# Nanobody mutants against a bacterial HigA family antidote protein

Target, addiction module antidote protein of the HigA family, from Bacteria: MSVDRRPLERRPTPPGRFIQNDILEEHGLTQDQLAQRLRVSRLTINELVNGKRALTAAMALRLSQLTGQSIEYWLNLQQAVDIWDARSASGGEAVKEIEPLTTSSS

Starting nanobody, numbered sequentially along the chain: EVQLVESGGGLVQPGGSLRLSCTASGMTSPLYYMGWYRQAPGNQRELAATIDSVGDTEYADSVKGRFTISRDKNTVYLQMNSLKPEDTAVYYCHLALYLLGGELINYWGQGTQVTVSS

Predicted complex (target, then binder):
């Protein structure tokens, strides 16, 4: 077995896909039913599942209560997508122009 | 630490079938995908098929319709049907694990020879 490290090659699976697969499909719930269980609007669930809305800490807390996965589990899924999107966005060239701070003792 | 255990492979006649398997352990997050890359002599290693932890799949055009990747928990399977001589290669189980901070760690199995005799 060998191991290497590379820059990200494809977008990590967003949290909405985990909600669709591991909650809706696994438990046979509709978006309406999930929204009712989480005490949020159906629109919130729809946008989250379709990647139109970020998964917030408040939503991570609700999902943690419902599923037993930690708050960090859900937030880490969102963070991975956020980092990918930030590095891959059209503004990524502008970020490369930011000059790093130098460490100097003089 | 991530470990990959491969099985399957061998020699088959054109039109035959083989099934590869790879079992992964030690992943620290659900943000990974698995699959196979293949490498024929003199060629670069190329993607054959992938499946992620939520079941989404991707195939190289050269294997679509003939190969099927599937997953049962931490074990992935590659069903290879209608094998052709050009499918002859070493097949490497691959796991890509996402790290916070924008890197992937790629884990590669030892490789399994698949030979389709002409």

Every structure and every binding outcome described here is computed, not measured.

## 1. V54H with G102Y

What happens when Val54 in CDR2 becomes His and Gly102 in CDR3 becomes Tyr?

Result: this mutant is predicted to diminish binding greatly, so the template stays as it is. In the template, binder Val54 nestles against the target's Thr13, Arg17, Phe18 and Asn21, while the backbone of Gly102 hydrogen-bonds with that of target Leu8. The mutant's placement is too uncertain to read new contacts. Perhaps the larger, more polar His suits the site beside Phe18 poorly, but the two mutations cannot be separated.

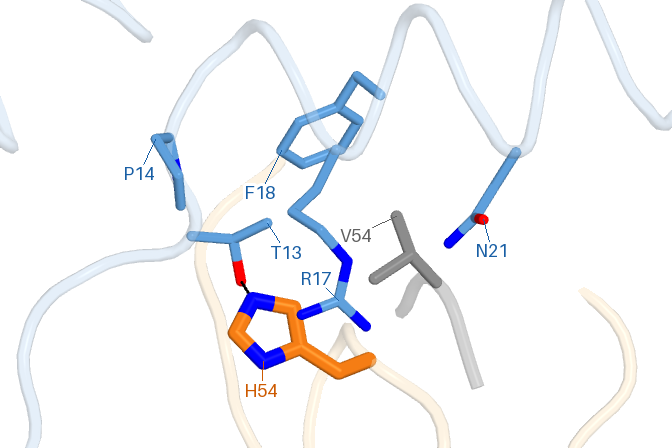
V54H beside target residues Thr13, Pro14, Arg17, Phe18 and Asn21, with the old side chain gray, the new one orange and the target's residues blue. Dashes in these pictures mark polar contacts in a single prediction; only those that persist from model to model count as bonds in the text.

## 2. V54A with L99G

Can Val54 be trimmed to Ala while Leu99 in CDR3 is reduced to Gly?

Result: binding is predicted to diminish by a large margin, and neither mutation is kept. Val54 fills the space by the target's Thr13, Arg17, Phe18 and Asn21; Leu99 only grazes target Arg5. Again the model gives no reliable view of the new contacts. Ala is apolar but smaller than Val, so lost packing is a plausible cause, though L99G may contribute.

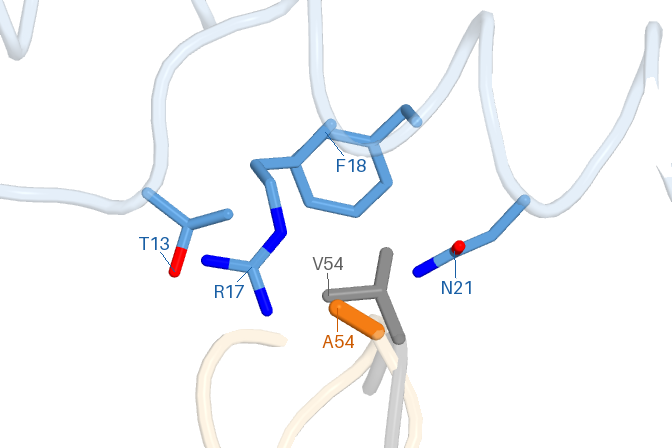
V54A beside target residues Thr13, Arg17, Phe18 and Asn21.

## 3. V54N

How does Asn do at position 54 with nothing else changed?

Result: a large drop in binding is predicted, and the template keeps Val54. This mutant isolates the position. Val54 touches the target's Thr13, Arg17, Phe18 and Asn21, and no dependable contacts can be assigned to its replacement. Asn is close to Val in size but polar, so the likely problem is the loss of an apolar surface against Phe18.

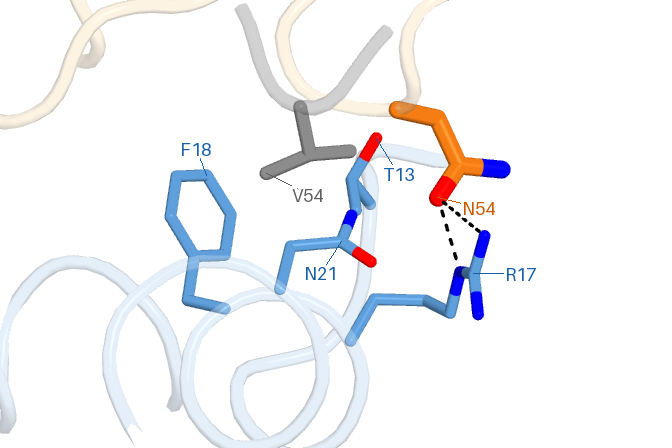
V54N beside target residues Thr13, Arg17, Phe18 and Asn21.

## 4. D52Y with E103F

Do two aromatic side chains, Tyr for Asp52 in CDR2 and Phe for Glu103 in CDR3, improve on two acids?

Result: no, the pair is predicted to diminish binding, and the template is unchanged. Asp52 gives up a hydrogen bond to target Thr13, and Tyr52 lies against target Arg10 instead. Glu103 gives up a salt bridge with target Arg5, and Phe103 covers the target's Arg5, Arg6 and Pro7. Nearby, binder Val54 loses target Phe18 and binder Tyr33 loses target Arg10. The added bulk may disturb these neighbors, but the share of each mutation is unknown.

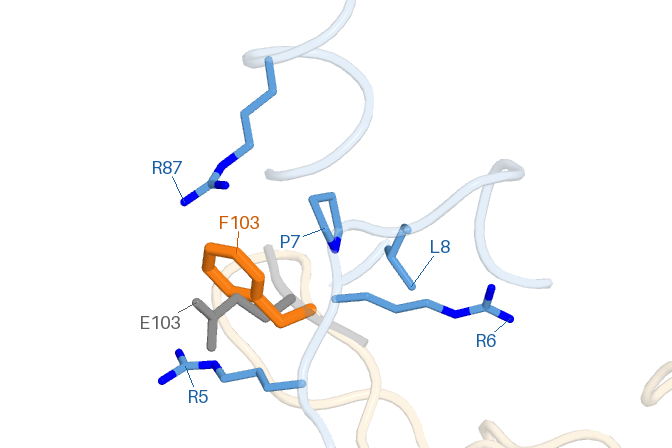
E103F beside target residues Arg5, Arg6, Pro7, Leu8 and Arg87.

## 5. E103G with I105L

What if Glu103 loses its side chain altogether, while Ile105, also in CDR3, becomes Leu?

Result: binding is predicted to stay about the same, and the template is retained. Glu103 forms a salt bridge with target Arg5, and Ile105 rests on that same Arg5. Neither replacement holds a lasting contact, and binder Tyr98 also loses target Leu8. These contacts may therefore add little to the predicted binding, unless one mutation offsets the other.

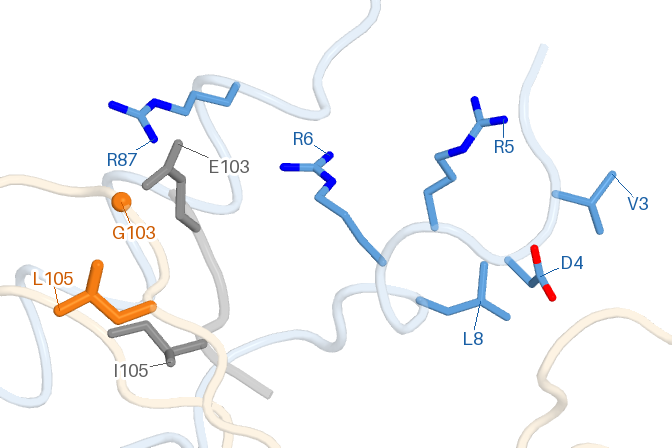
I105L and E103G beside target residues Val3, Asp4, Arg5, Arg6, Leu8 and Arg87.

## 6. G101E with N106F

Can CDR3 take a charge at position 101 and an aromatic ring at 106?

Result: no real change in binding is predicted, and neither mutation is carried forward. Position 101 keeps its backbone hydrogen bond to target Arg87. Position 106 keeps its backbone pairing with target Asp4; Asn106's further hydrogen bond to Asp4 goes, and Phe106 leans on the target's Asp4 and Arg6. The surviving backbone bonds may explain why so little changes.

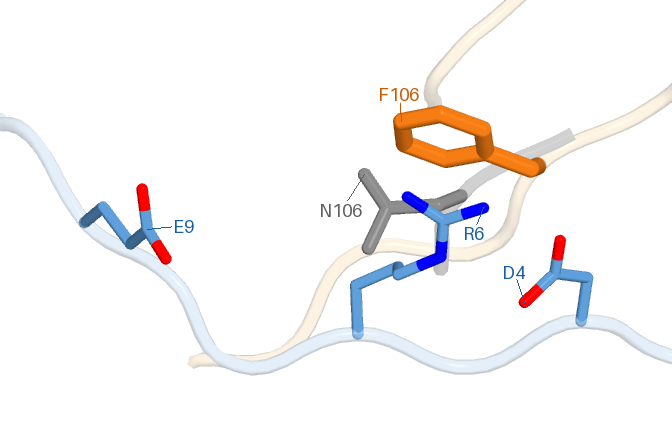
N106F beside target residues Asp4, Arg6 and Glu9.

## 7. D56N with L104R

Does it help to neutralize Asp56 in CDR2 while placing a positive charge at Leu104 in CDR3?

Result: this mutant is predicted to diminish binding, so the template stands. Asp56 loses its salt bridge with target Arg17; Asn56 makes only a backbone hydrogen bond to target Arg10. Leu104 trades its contact with target Leu8 and backbone pairing with target Arg6 for a salt bridge with target Glu9. The nanobody also shifts on the target. Losing a negative charge opposite Arg17 is a plausible cost, but the paired mutations and the shift leave this open.

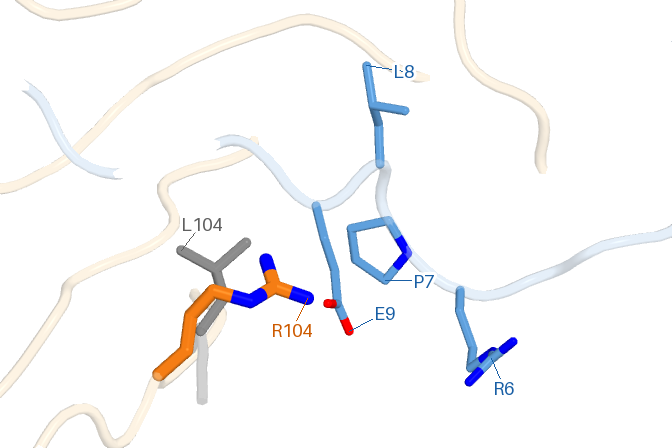
L104R beside target residues Arg6, Pro7, Leu8 and Glu9.

## 8. L99I

Does the shape of the apolar side chain at position 99 in CDR3 matter?

Result: predicted binding is essentially unchanged, and the template keeps Leu99. Leu and Ile are equal in size and both apolar, and each makes only marginal contact with target Arg5. A side chain so lightly engaged probably has little influence when swapped for a close relative.

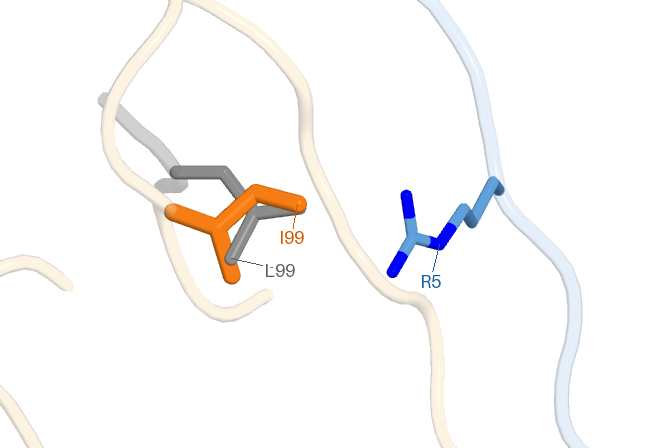
L99I beside target residue Arg5.

## 9. T50I

What does a larger, fully apolar side chain do at Thr50 in CDR2?

Result: it is predicted to boost binding greatly, and T50I joins the template. Thr50 scarcely meets target Arg10, whereas Ile50 lies firmly against it. Elsewhere, binder Leu31 reaches the target's Pro12 and Thr13, and the Tyr33 side chain hydrogen-bonds to the backbone of target Arg11. Binder Pro30 loses target Phe18. Ile probably helps by covering the carbon chain of Arg10 better than the smaller, more polar Thr.

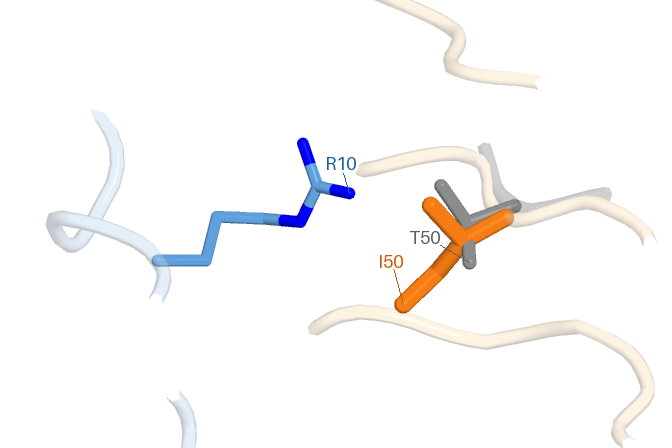
T50I beside target residue Arg10.

## 10. G101Y

Can Gly101 in CDR3, which has no side chain, make use of a Tyr?

Result: yes, binding is predicted to improve, and G101Y is added to the template. In the updated template, the backbone of Gly101 hydrogen-bonds to target Gln79. Tyr101 keeps that bond and lays its side chain against the same Gln79. The extra contact surface is the likely source of the gain.

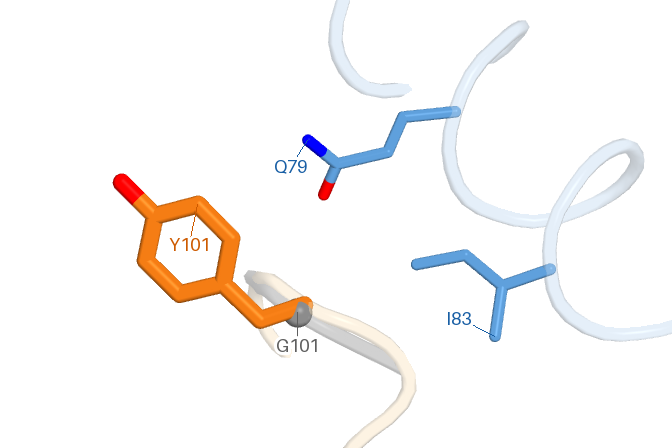
G101Y beside target residues Gln79 and Ile83.

## 11. L104Q

Is a polar but uncharged side chain acceptable in place of Leu104?

Result: on its own, L104Q is predicted to diminish binding, and the template keeps Leu104. Leu104 sits against the target's Pro7 and Leu8. Gln104 stays on Leu8, touches target Glu9 and hydrogen-bonds to its backbone, but leaves Pro7. Binder Tyr33 also loses its hydrogen bond to the backbone of target Arg11, and binder Leu31 loses target Pro12. The new polar contacts may not repay those losses.

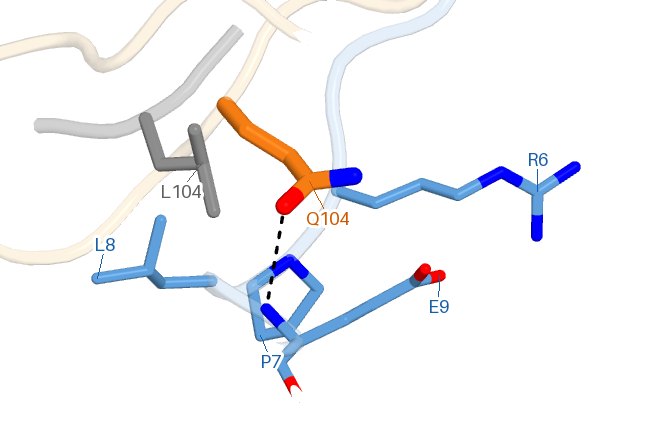
L104Q beside target residues Arg6, Pro7, Leu8 and Glu9.

## 12. A96G with L104Q

Does Gln104 fare differently when Ala96, also in CDR3, becomes Gly?

Result: this pair is predicted to boost binding, and both mutations enter the template. Ala96 touches target Leu8, while Gly96 hardly does. Gln104 now hydrogen-bonds to the backbone of Leu8 and still packs there. Binder Tyr37 gains a hydrogen bond to target Glu9, and binder Tyr98 reaches target Trp84. The smaller Gly may give Gln104 room to settle differently, but A96G has not been tried alone.

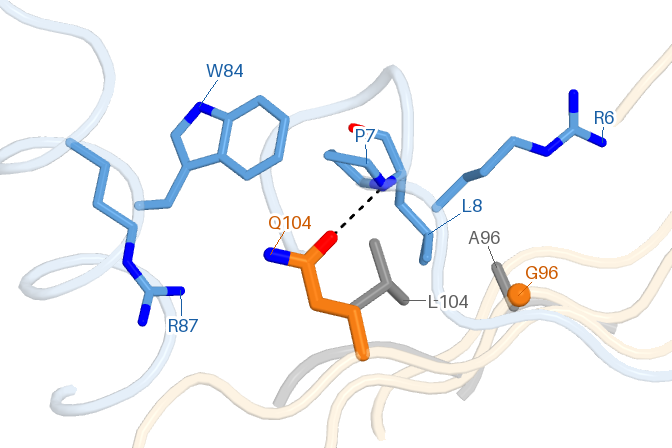
L104Q and A96G beside target residues Arg6, Pro7, Leu8, Trp84 and Arg87.

## 13. Y98V

Can a small apolar residue replace Tyr98 in CDR3?

Result: binding is predicted to diminish, and the template keeps Tyr98. Tyr98 packs against the target's Leu8, Pro12 and Trp84, and its side chain hydrogen-bonds to the backbone of target Arg10. Val98 retains only Leu8 and Pro12. Binder Ile50 also loses Arg10. Val has neither the aromatic ring nor the hydroxyl of Tyr, which fits the lost contacts.

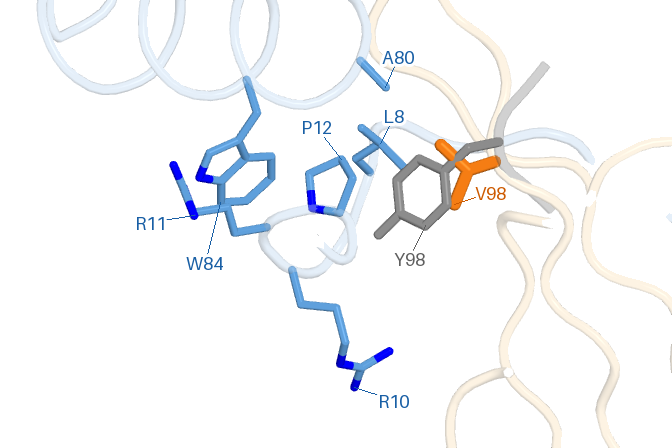
Y98V beside target residues Leu8, Arg10, Arg11, Pro12, Ala80 and Trp84.

## 14. V54F with N106D

What if Val54 grows into Phe while Asn106 in CDR3 becomes a negatively charged Asp?

Result: a large loss of binding is predicted, and the template is unaltered. Phe54 keeps Val54's contacts with the target's Thr13, Arg17, Phe18 and Asn21. Asp106 forms a salt bridge with target Arg6 but loses Asn106's bonds to target Asp4 and lies near target Glu9. Repulsion between like charges may contribute, though this pair alone cannot apportion the loss.

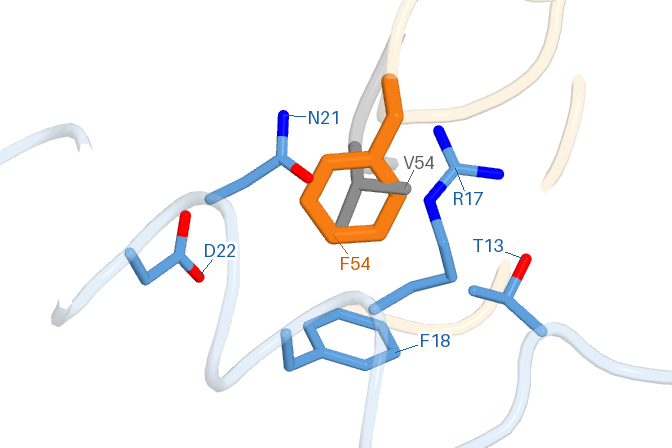
V54F beside target residues Thr13, Arg17, Phe18, Asn21 and Asp22.

## 15. N106D

What does Asp at position 106 do without the change at 54?

Result: N106D alone is predicted to diminish binding greatly, and Asn106 stays in the template. Asn106 pairs with target Asp4 through its backbone, hydrogen-bonds to it again, and reaches the backbone of target Arg6 with its side chain. Asp106 keeps none of these, gaining only a salt bridge with Arg6. A negative charge is probably unwelcome so close to Asp4.

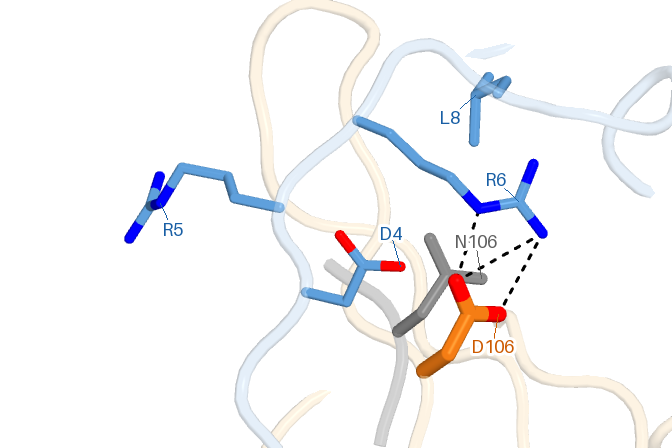
N106D beside target residues Asp4, Arg5, Arg6 and Leu8.

## 16. Y33F with L97N

Can Tyr33 in CDR1 lose its hydroxyl while Leu97 in CDR3 turns polar?

Result: the mutant is predicted to diminish binding greatly, and neither mutation is adopted. Phe33 still packs on target Arg10 but no longer hydrogen-bonds to the backbone of target Arg11. Leu97 merely brushes target Leu8, and Asn97 holds no stable contact. The missing hydroxyl accounts for the lost bond, but the damage cannot be assigned to one mutation.

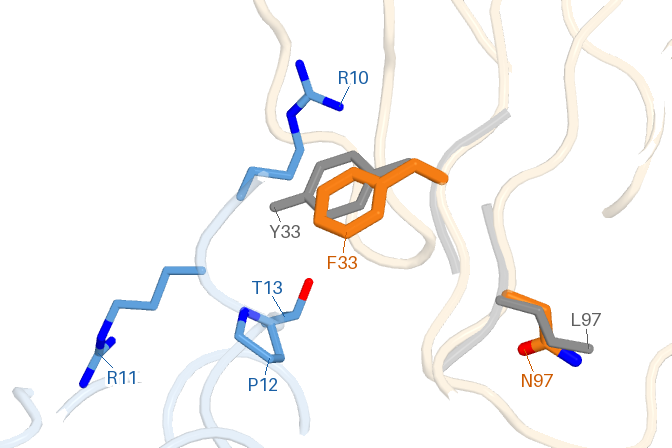
Y33F and L97N beside target residues Arg10, Arg11, Pro12 and Thr13.

## The final design

The best design carries T50I, G101Y, A96G and L104Q, and is predicted to bind far better than the starting nanobody.

Final nanobody: EVQLVESGGGLVQPGGSLRLSCTASGMTSPLYYMGWYRQAPGNQRELAAIIDSVGDTEYADSVKGRFTISRDKNTVYLQMNSLKPEDTAVYYCHLGLYLLYGEQINYWGQGTQVTVSS

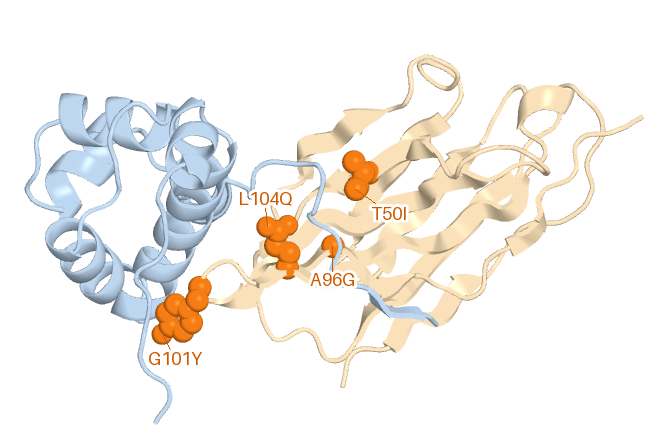
The whole final complex, with the target pale blue, the binder pale orange and the side chains that differ from the start shown as orange spheres.

## What this target wants from a binder

The predictions favor a compact apolar side chain at binder position 54, facing the target's Thr13, Arg17, Phe18 and Asn21. Asn alone is heavily penalized; His and Ala also fare badly, but in company, and Phe remains unresolved because N106D is harmful by itself.

Around target Arg10, they favor Ile at position 50 and Tyr at 98, whose ring and hydroxyl both find partners. Tyr33 looks worth keeping for its bond to the Arg11 backbone, though its test is confounded. The target's arginines also suit acids: Asp56 meets Arg17 and Glu58 meets Arg10. Not every such pair matters equally, since losing Glu103 alongside I105L costs little.

At 101, Tyr adds useful contact with target Gln79. At 104, Gln is favored together with Gly96, not with Ala96. At 106, a neutral residue that preserves the backbone pairing with target Asp4 is the safer choice: Asn works, Phe is tolerated alongside G101E, and Asp is best avoided.